User: Which surface of this toxin from a Rhizobiaceae bacterium does the nanobody cover?

Target: MARYRLSRIADQKIESIYEYSILRFGEAQADSYFLGLHDLFELLASNPLMGQEEPELGDGIRRFLYEAHIVFYRPMSDGVLILDLKGVRQR

Starting nanobody: QVQLVESGGGLVQPGGSLRLSCVDSRSIFILSTKNWYRQAPGKERELVAALSVRGTTDYADSVKGRFTISRDNAKNTVYLQMRDLKPEDTAVYYCNLEPLEEDAPDPWGQGTQVTVSS

Expert: It covers a helical face and the strand beside it. Every structure and binding effect here is a computed prediction, not a measurement. Numbering is sequential along each chain and follows no antibody scheme.

The binder's CDR1 lies across target D11, I14, E15, Y18, F34 and H38. CDR2 meets target L35, H38 and D39, while CDR3 reaches target Y4, L6, D11 and L81.

User: What does I30->D in CDR1 do?

Expert: Predicted binding is far weaker. Binder I30 rests against target Y18 and F34, and with aspartate the model finds no reliable placement. A short, negative side chain probably suits neither those aromatic rings nor the target's nearby acidic D31. The starting design remains the running best.

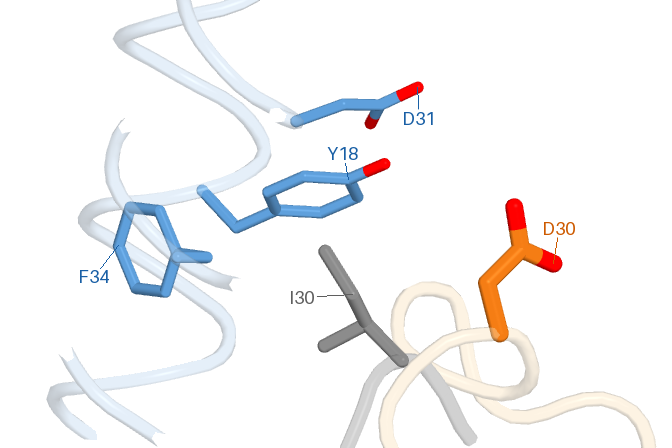
I30->D with target Y18, D31 and F34, showing the old side chain in gray, the new one in orange and target residues in blue. Throughout, dashed lines are the polar contacts of just the one model drawn; some don't hold up in repeat predictions, and the text doesn't count them.

User: How about E101->R/E102->V in CDR3?

Expert: The pair ranks better and becomes the running best. Binder E101 puts a negative charge beside target D11. Arginine makes a salt bridge there, hydrogen bonds through its backbone to target R5, and lies against target R8 despite their shared charge. Binder V102 keeps the contact with target L81 and adds a backbone hydrogen bond with L6, while binder I30 picks up target D31. Relieving repulsion plausibly helps, but neither change is tested alone.

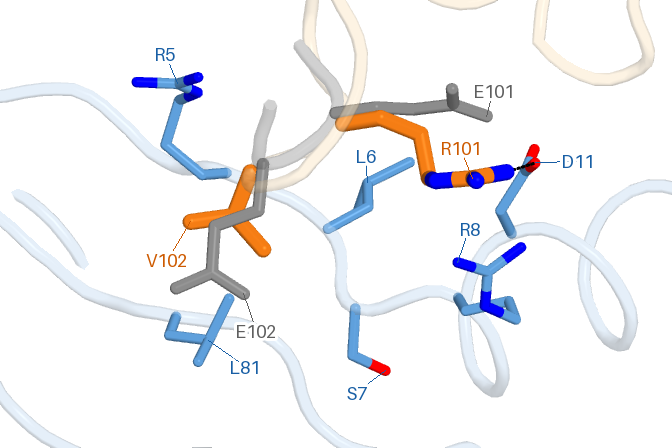
E101->R/E102->V with target R5, L6, S7, R8, D11 and L81.

User: What if that arginine becomes lysine, R101->K?

Expert: The change is computed to be unfavorable, so arginine stays. Lysine preserves the salt bridge with target D11 but loses the contact with R8 and the backbone hydrogen bond to R5. Binder L100 also comes away from target Y4. Positive charge alone apparently does not account for what arginine provides here.

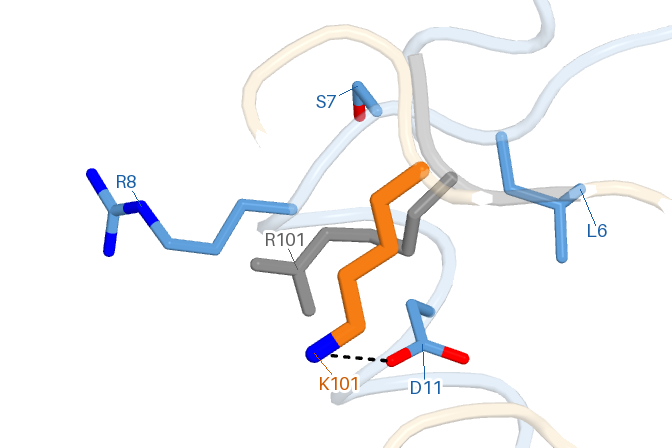
R101->K with target L6, S7, R8 and D11.

User: And L100->Y, next door?

Expert: It ranks worse, and leucine is kept. Binder L100 nestles against target Y4 and L6, with backbone hydrogen bonds to R5 and L6. Tyrosine only grazes R5 and L6, suggesting that its ring is too bulky to let the loop settle along the strand. New contacts from binder I28 to target L6, and from binder L31 to target Y4 and F41, do not compensate.

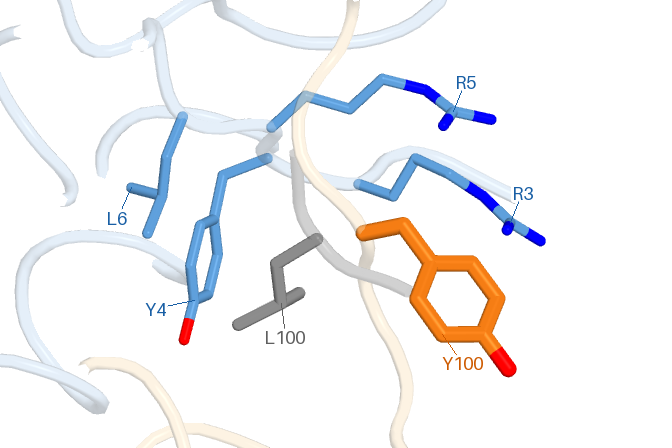
L100->Y with target R3, Y4, R5 and L6.

User: How does I28->K/I30->V fare in CDR1?

Expert: By the model, this design is less likely to bind, and neither change is kept. Binder I28 leans on target D11, whereas lysine only brushes D11 and E15. Binder V30 still meets target Y18 and F34 but no longer reaches D31. Looser packing may be the cost, though either change could be responsible.

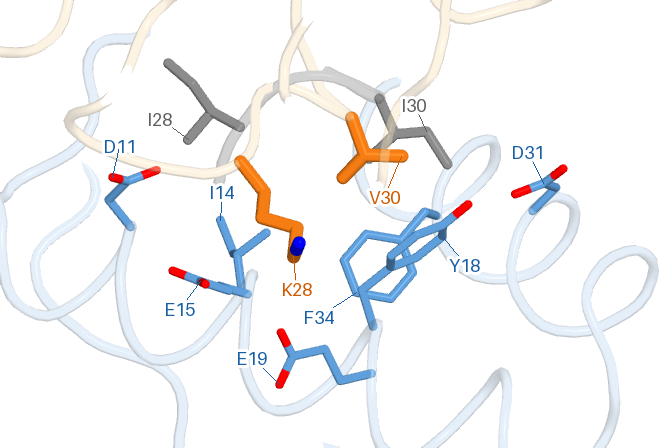
I28->K/I30->V with target D11, I14, E15, Y18, E19, D31 and F34.

User: What about L31->N in the same loop?

Expert: Predicted binding is much stronger, and N31 joins R101 and V102 in the running best. Leucine offers only nonpolar contact with target I14 and H38. Asparagine sits against L6 and I14 and hydrogen bonds to both D11 and H38. Its small amide can donate and accept hydrogen bonds, which seems to suit this partly polar spot.

Elsewhere, binder I30 trades target D31 for E15, binder V53 gains target F34, and binder R54 gains target H38. Binder R101 loses its salt bridge with target D11.

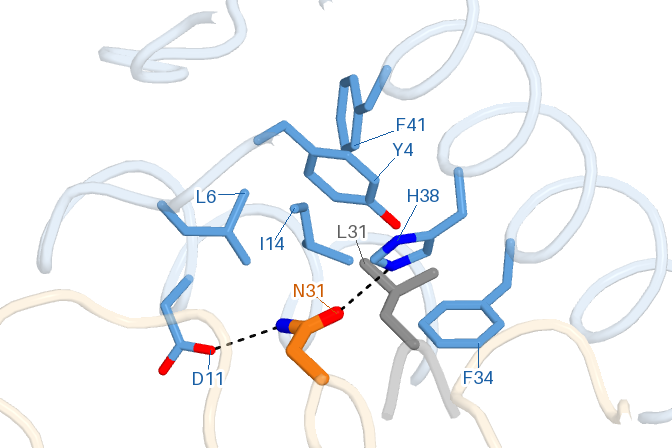
L31->N with target Y4, L6, D11, I14, F34, H38 and F41.

User: What happens with P99->I in CDR3?

Expert: It is predicted to be deleterious, so proline stays. Binder P99 hardly meets target R5, and isoleucine has no lasting contact. However, binder L100 and R101 lose their backbone hydrogen bonds to target R5, and binder V102 loses its bond with target L6. Proline's rigidity may shape the loop for those bonds. Binder N31, R54 and R101 gain interactions with target H38, E42 and D11 respectively, the latter two being salt bridges, without offsetting the loss.

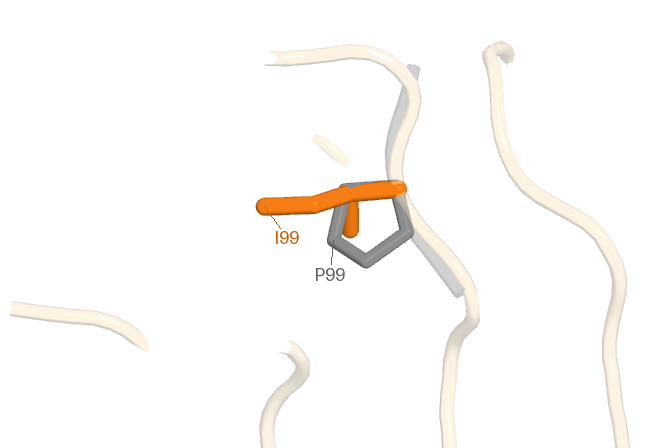
P99->I, with no target residue close enough to be drawn.

User: And R101->F?

Expert: This ranks worse than the running best. Phenylalanine retains arginine's backbone hydrogen bond to target R5 and its contacts with R8 and D11, and even adds L6. The contacts do not explain the result, although losing a positive charge near D11 might matter. Arginine is retained.

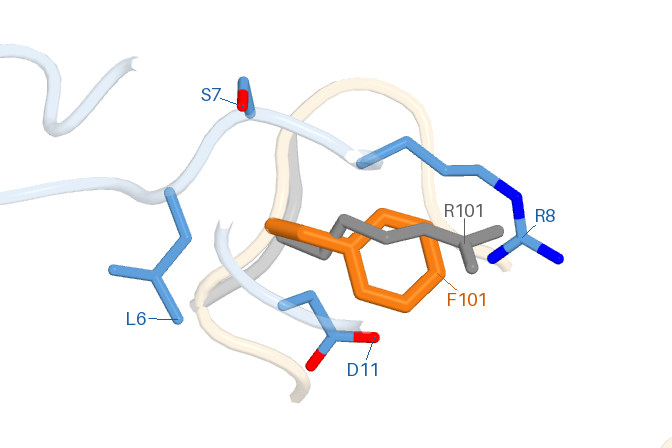
R101->F with target L6, S7, R8 and D11.

User: Further along CDR3, what does P105->D do?

Expert: It is predicted to be neutral. Neither residue holds a steady contact with the target, which fits a position outside the interface. The running best keeps proline.

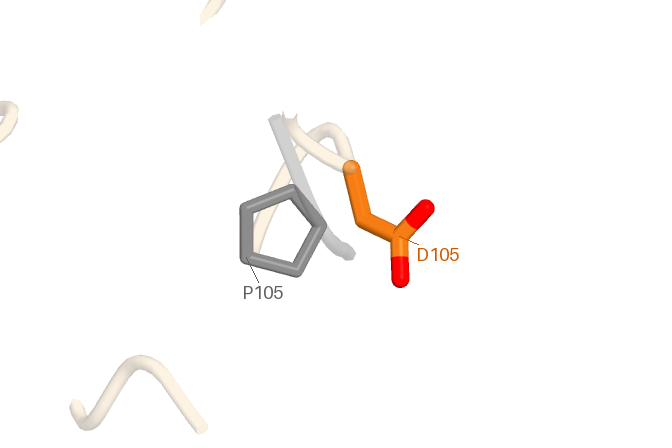
P105->D, with no target residue near enough to show.

User: How about R54->L/D103->L, in CDR2 and CDR3?

Expert: The model makes this design far less likely to bind, and it is dropped. Binder R54 lies against target H38 and forms a salt bridge with D39, while binder D103 has no stable partner. The variant cannot be placed with confidence. Losing arginine is the likelier cause, but this step cannot separate the two changes.

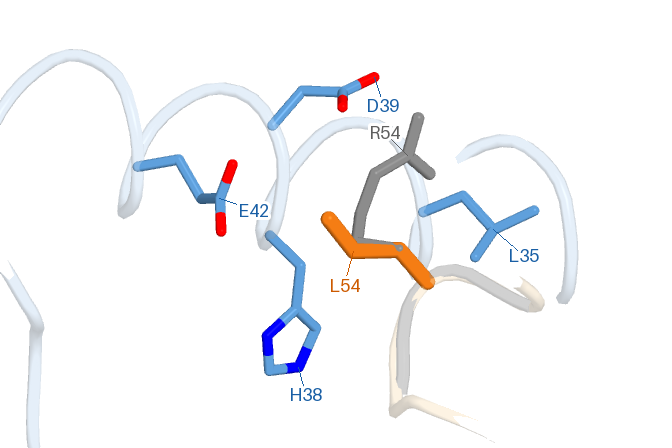
R54->L laid onto the earlier design's pose, with target L35, H38, D39 and E42.

User: What about R54->M alone?

Expert: It ranks far worse, again without a dependable pose. Methionine is long and flexible but cannot replace the salt bridge with target D39. This isolates position 54 and suggests that arginine's charged tip matters beside the target's acidic D39 and E42. Binder R54 stays.

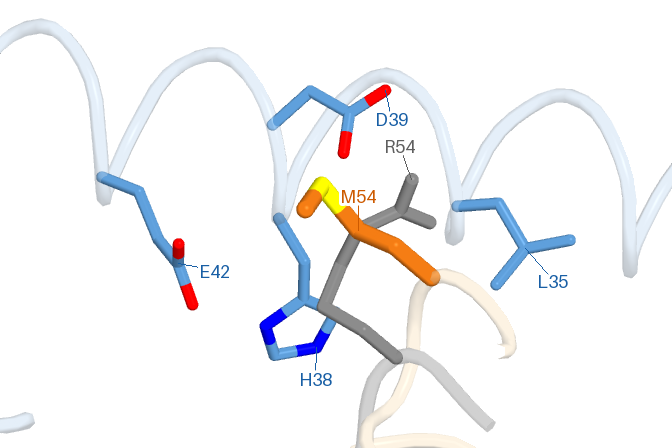
R54->M with target L35, H38, D39 and E42.

User: What does V102->W do in CDR3?

Expert: Predicted binding is weaker, so valine is kept. Both residues touch target R5 and pair backbones with L6. With tryptophan, however, binder L100 and R101 lose their backbone hydrogen bonds to target R5. The large ring may disturb how its neighbors meet the strand.

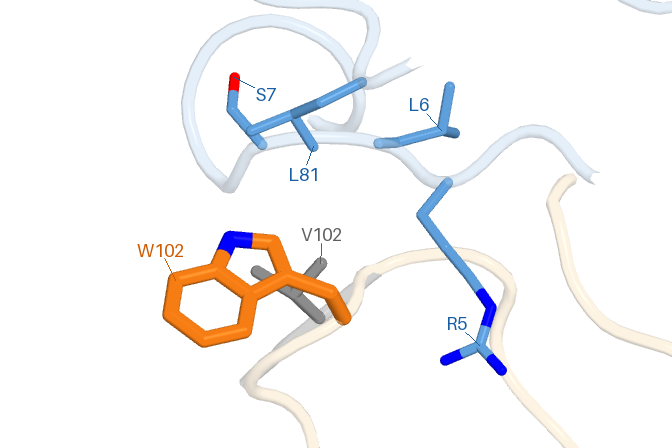
V102->W with target R5, L6, S7 and L81.

User: And R101->Y?

Expert: That is computed to be unfavorable. Tyrosine lies against target R8 and D11 as arginine does, but lacks the backbone hydrogen bond to R5. Since phenylalanine keeps that bond and also ranks worse, the missing charge or the ring shape is a more consistent explanation. The running best is unchanged.

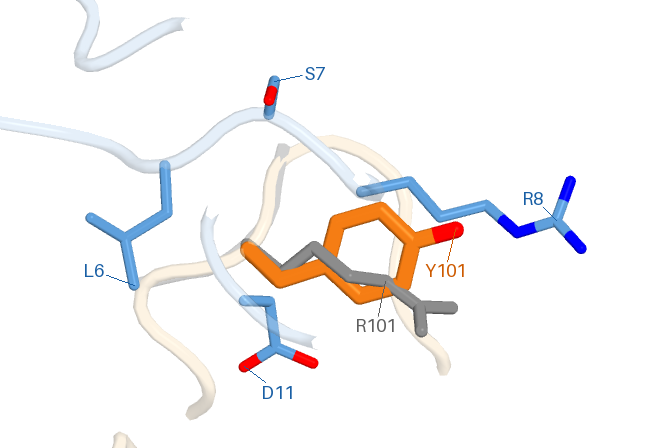
R101->Y with target L6, S7, R8 and D11.

User: How does V53->T/V102->D fare, across CDR2 and CDR3?

Expert: The pair is predicted to be strongly deleterious and is discarded. Binder T53 keeps valine's contact with target H38 and adds hydrogen bonds to Y4 and H38, but gives up F34. Binder D102 forms a salt bridge with target R5 but loses the backbone pairing with L6. Binder R101 also regains its bridge to target D11. The new polar bonds may be worth less than the lost packing and pairing, though each change's share is unknown.

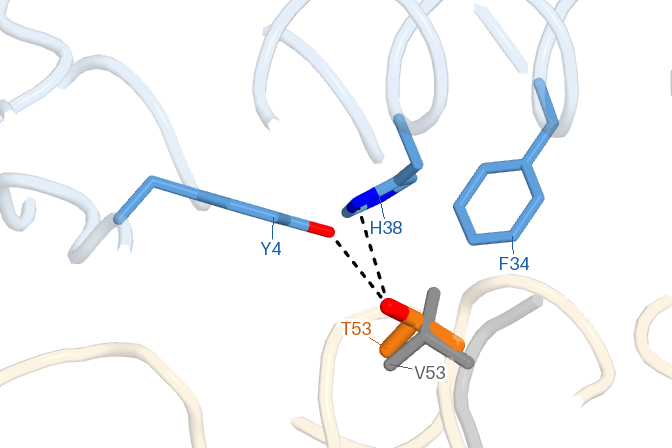
V53->T with target Y4, F34 and H38.

User: What about S27->H/L100->W, in CDR1 and CDR3?

Expert: Predicted binding is much weaker, and neither change carries forward. Binder S27 only skims target D11 and E15, whereas binder L100 engages target Y4, R5 and L6. No trustworthy pose emerges for the variant. Crowding by tryptophan would agree with the tyrosine result at position 100, but histidine may contribute too.

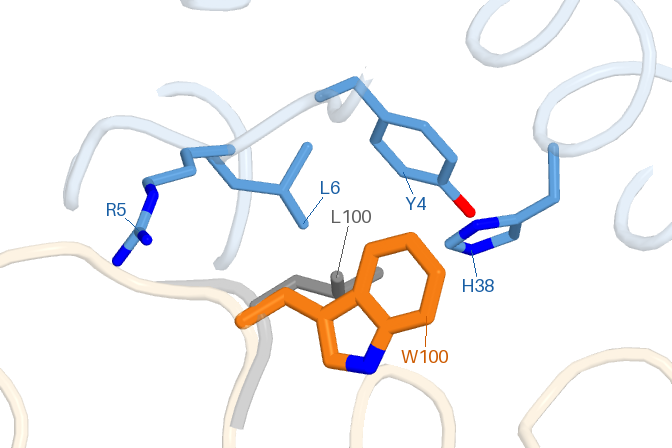
L100->W with target Y4, R5, L6 and H38.

User: And S27->K/R101->K?

Expert: It ranks about the same, so the running best stands. Binder position 27 exchanges faint contacts with target D11 and E15 for faint ones with E15 and E19. Binder K101 keeps the backbone hydrogen bond to target R5 and the contacts with R8 and D11. Lysine thus preserves more than in its earlier step, perhaps because the binder now has N31, although an offsetting effect from K27 is possible.

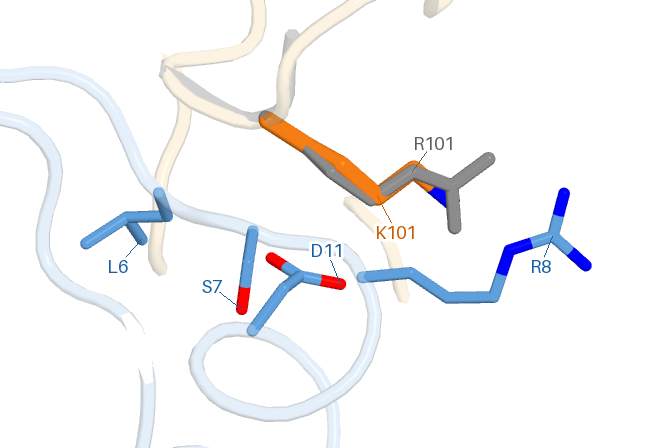
R101->K with target L6, S7, R8 and D11.

User: What happens with S27->N/N31->T in CDR1?

Expert: This is computed to be highly unfavorable and is not kept. Binder S27 has only glancing contacts, while binder N31 hydrogen bonds to target D11 and H38. The variant has no convincing placement. Threonine's branched shape and shorter polar reach may fail to link those partners, though the change at 27 cannot be ruled out.

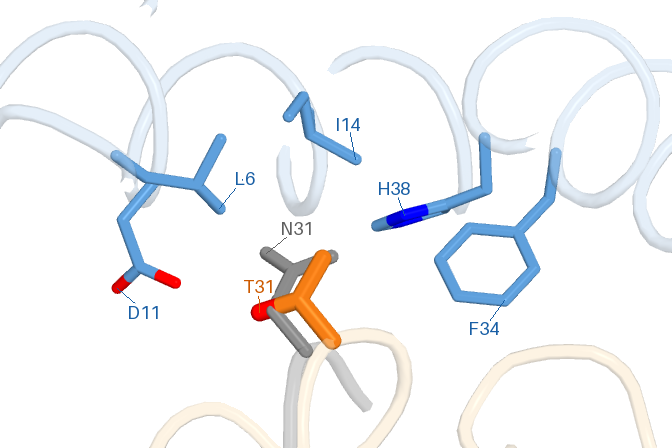
N31->T laid onto the earlier design's pose, with target L6, D11, I14, F34 and H38.

User: How about D103->E in CDR3?

Expert: Predicted binding is essentially unchanged, and aspartate stays. Binder D103 makes no persistent contact, and the longer glutamate just reaches target R5. Binder R101 recovers its salt bridge with target D11, with no evident benefit.

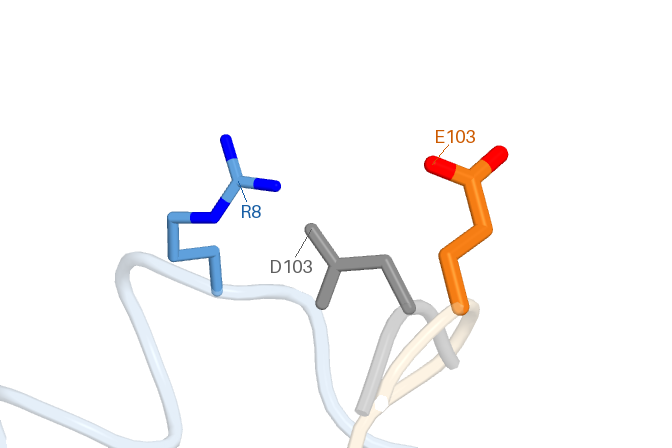
D103->E with target R8.

User: What does I30->K/S52->T do, in CDR1 and CDR2?

Expert: It is predicted to be beneficial and becomes the running best. Binder I30 touches target I14, E15, Y18 and F34. Lysine gives up I14 but still lies against both rings and forms a salt bridge with E15. Binder S27 also gains a hydrogen bond to target D11.

Neither serine nor threonine at binder position 52 has a steady contact. Lysine is therefore the likelier contributor, consistent with aspartate's poor showing at 30, but an indirect effect of threonine remains possible.

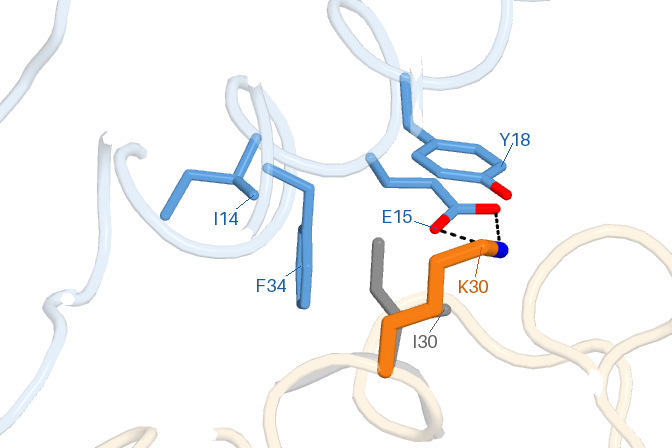
I30->K with target I14, E15, Y18 and F34.

User: Which design is best overall?

Expert: The one carrying I30->K/L31->N/S52->T/E101->R/E102->V. It ranks far better than the start, and its interface is predicted with confidence.

Final nanobody: QVQLVESGGGLVQPGGSLRLSCVDSRSIFKNSTKNWYRQAPGKERELVAALTVRGTTDYADSVKGRFTISRDNAKNTVYLQMRDLKPEDTAVYYCNLEPLRVDAPDPWGQGTQVTVSS

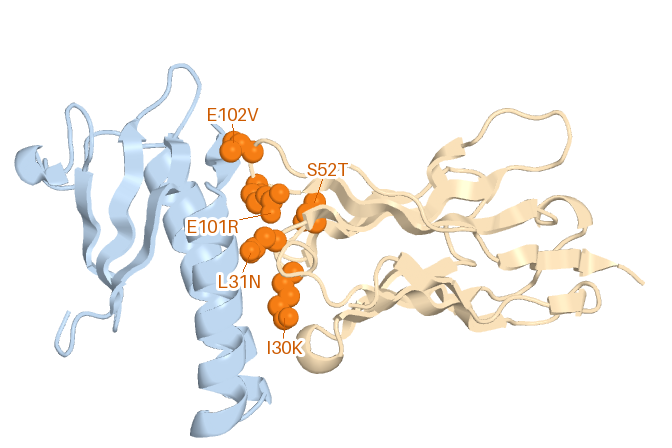
The whole final complex, with the target pale blue, the binder pale orange and side chains that differ from the start as orange spheres.

User: What does this target want from a binder?

Expert: The predictions favor positive and hydrogen-bonding side chains facing its acidic helices. In CDR1, that means asparagine at 31 linking target D11 and H38, and probably lysine at 30, spanning target Y18 and F34 to reach E15. In CDR2, they favor arginine at 54 against target D39, with valine at 53 retained against target F34 and H38.

Along the target strand at Y4, R5 and L6, they favor a CDR3 that keeps its backbone hydrogen bonds, with proline at 99, modest aliphatic side chains at 100 and 102, and arginine at 101, where lysine is tolerated in one setting. Binder positions 103 and 105 are indifferent to the single changes tried.

The predictions argue against an acid at binder position 30, uncharged replacements at 54 and aromatic rings at 100 through 102. They also disfavor extra salt bridges that come at the expense of backbone pairing with the strand.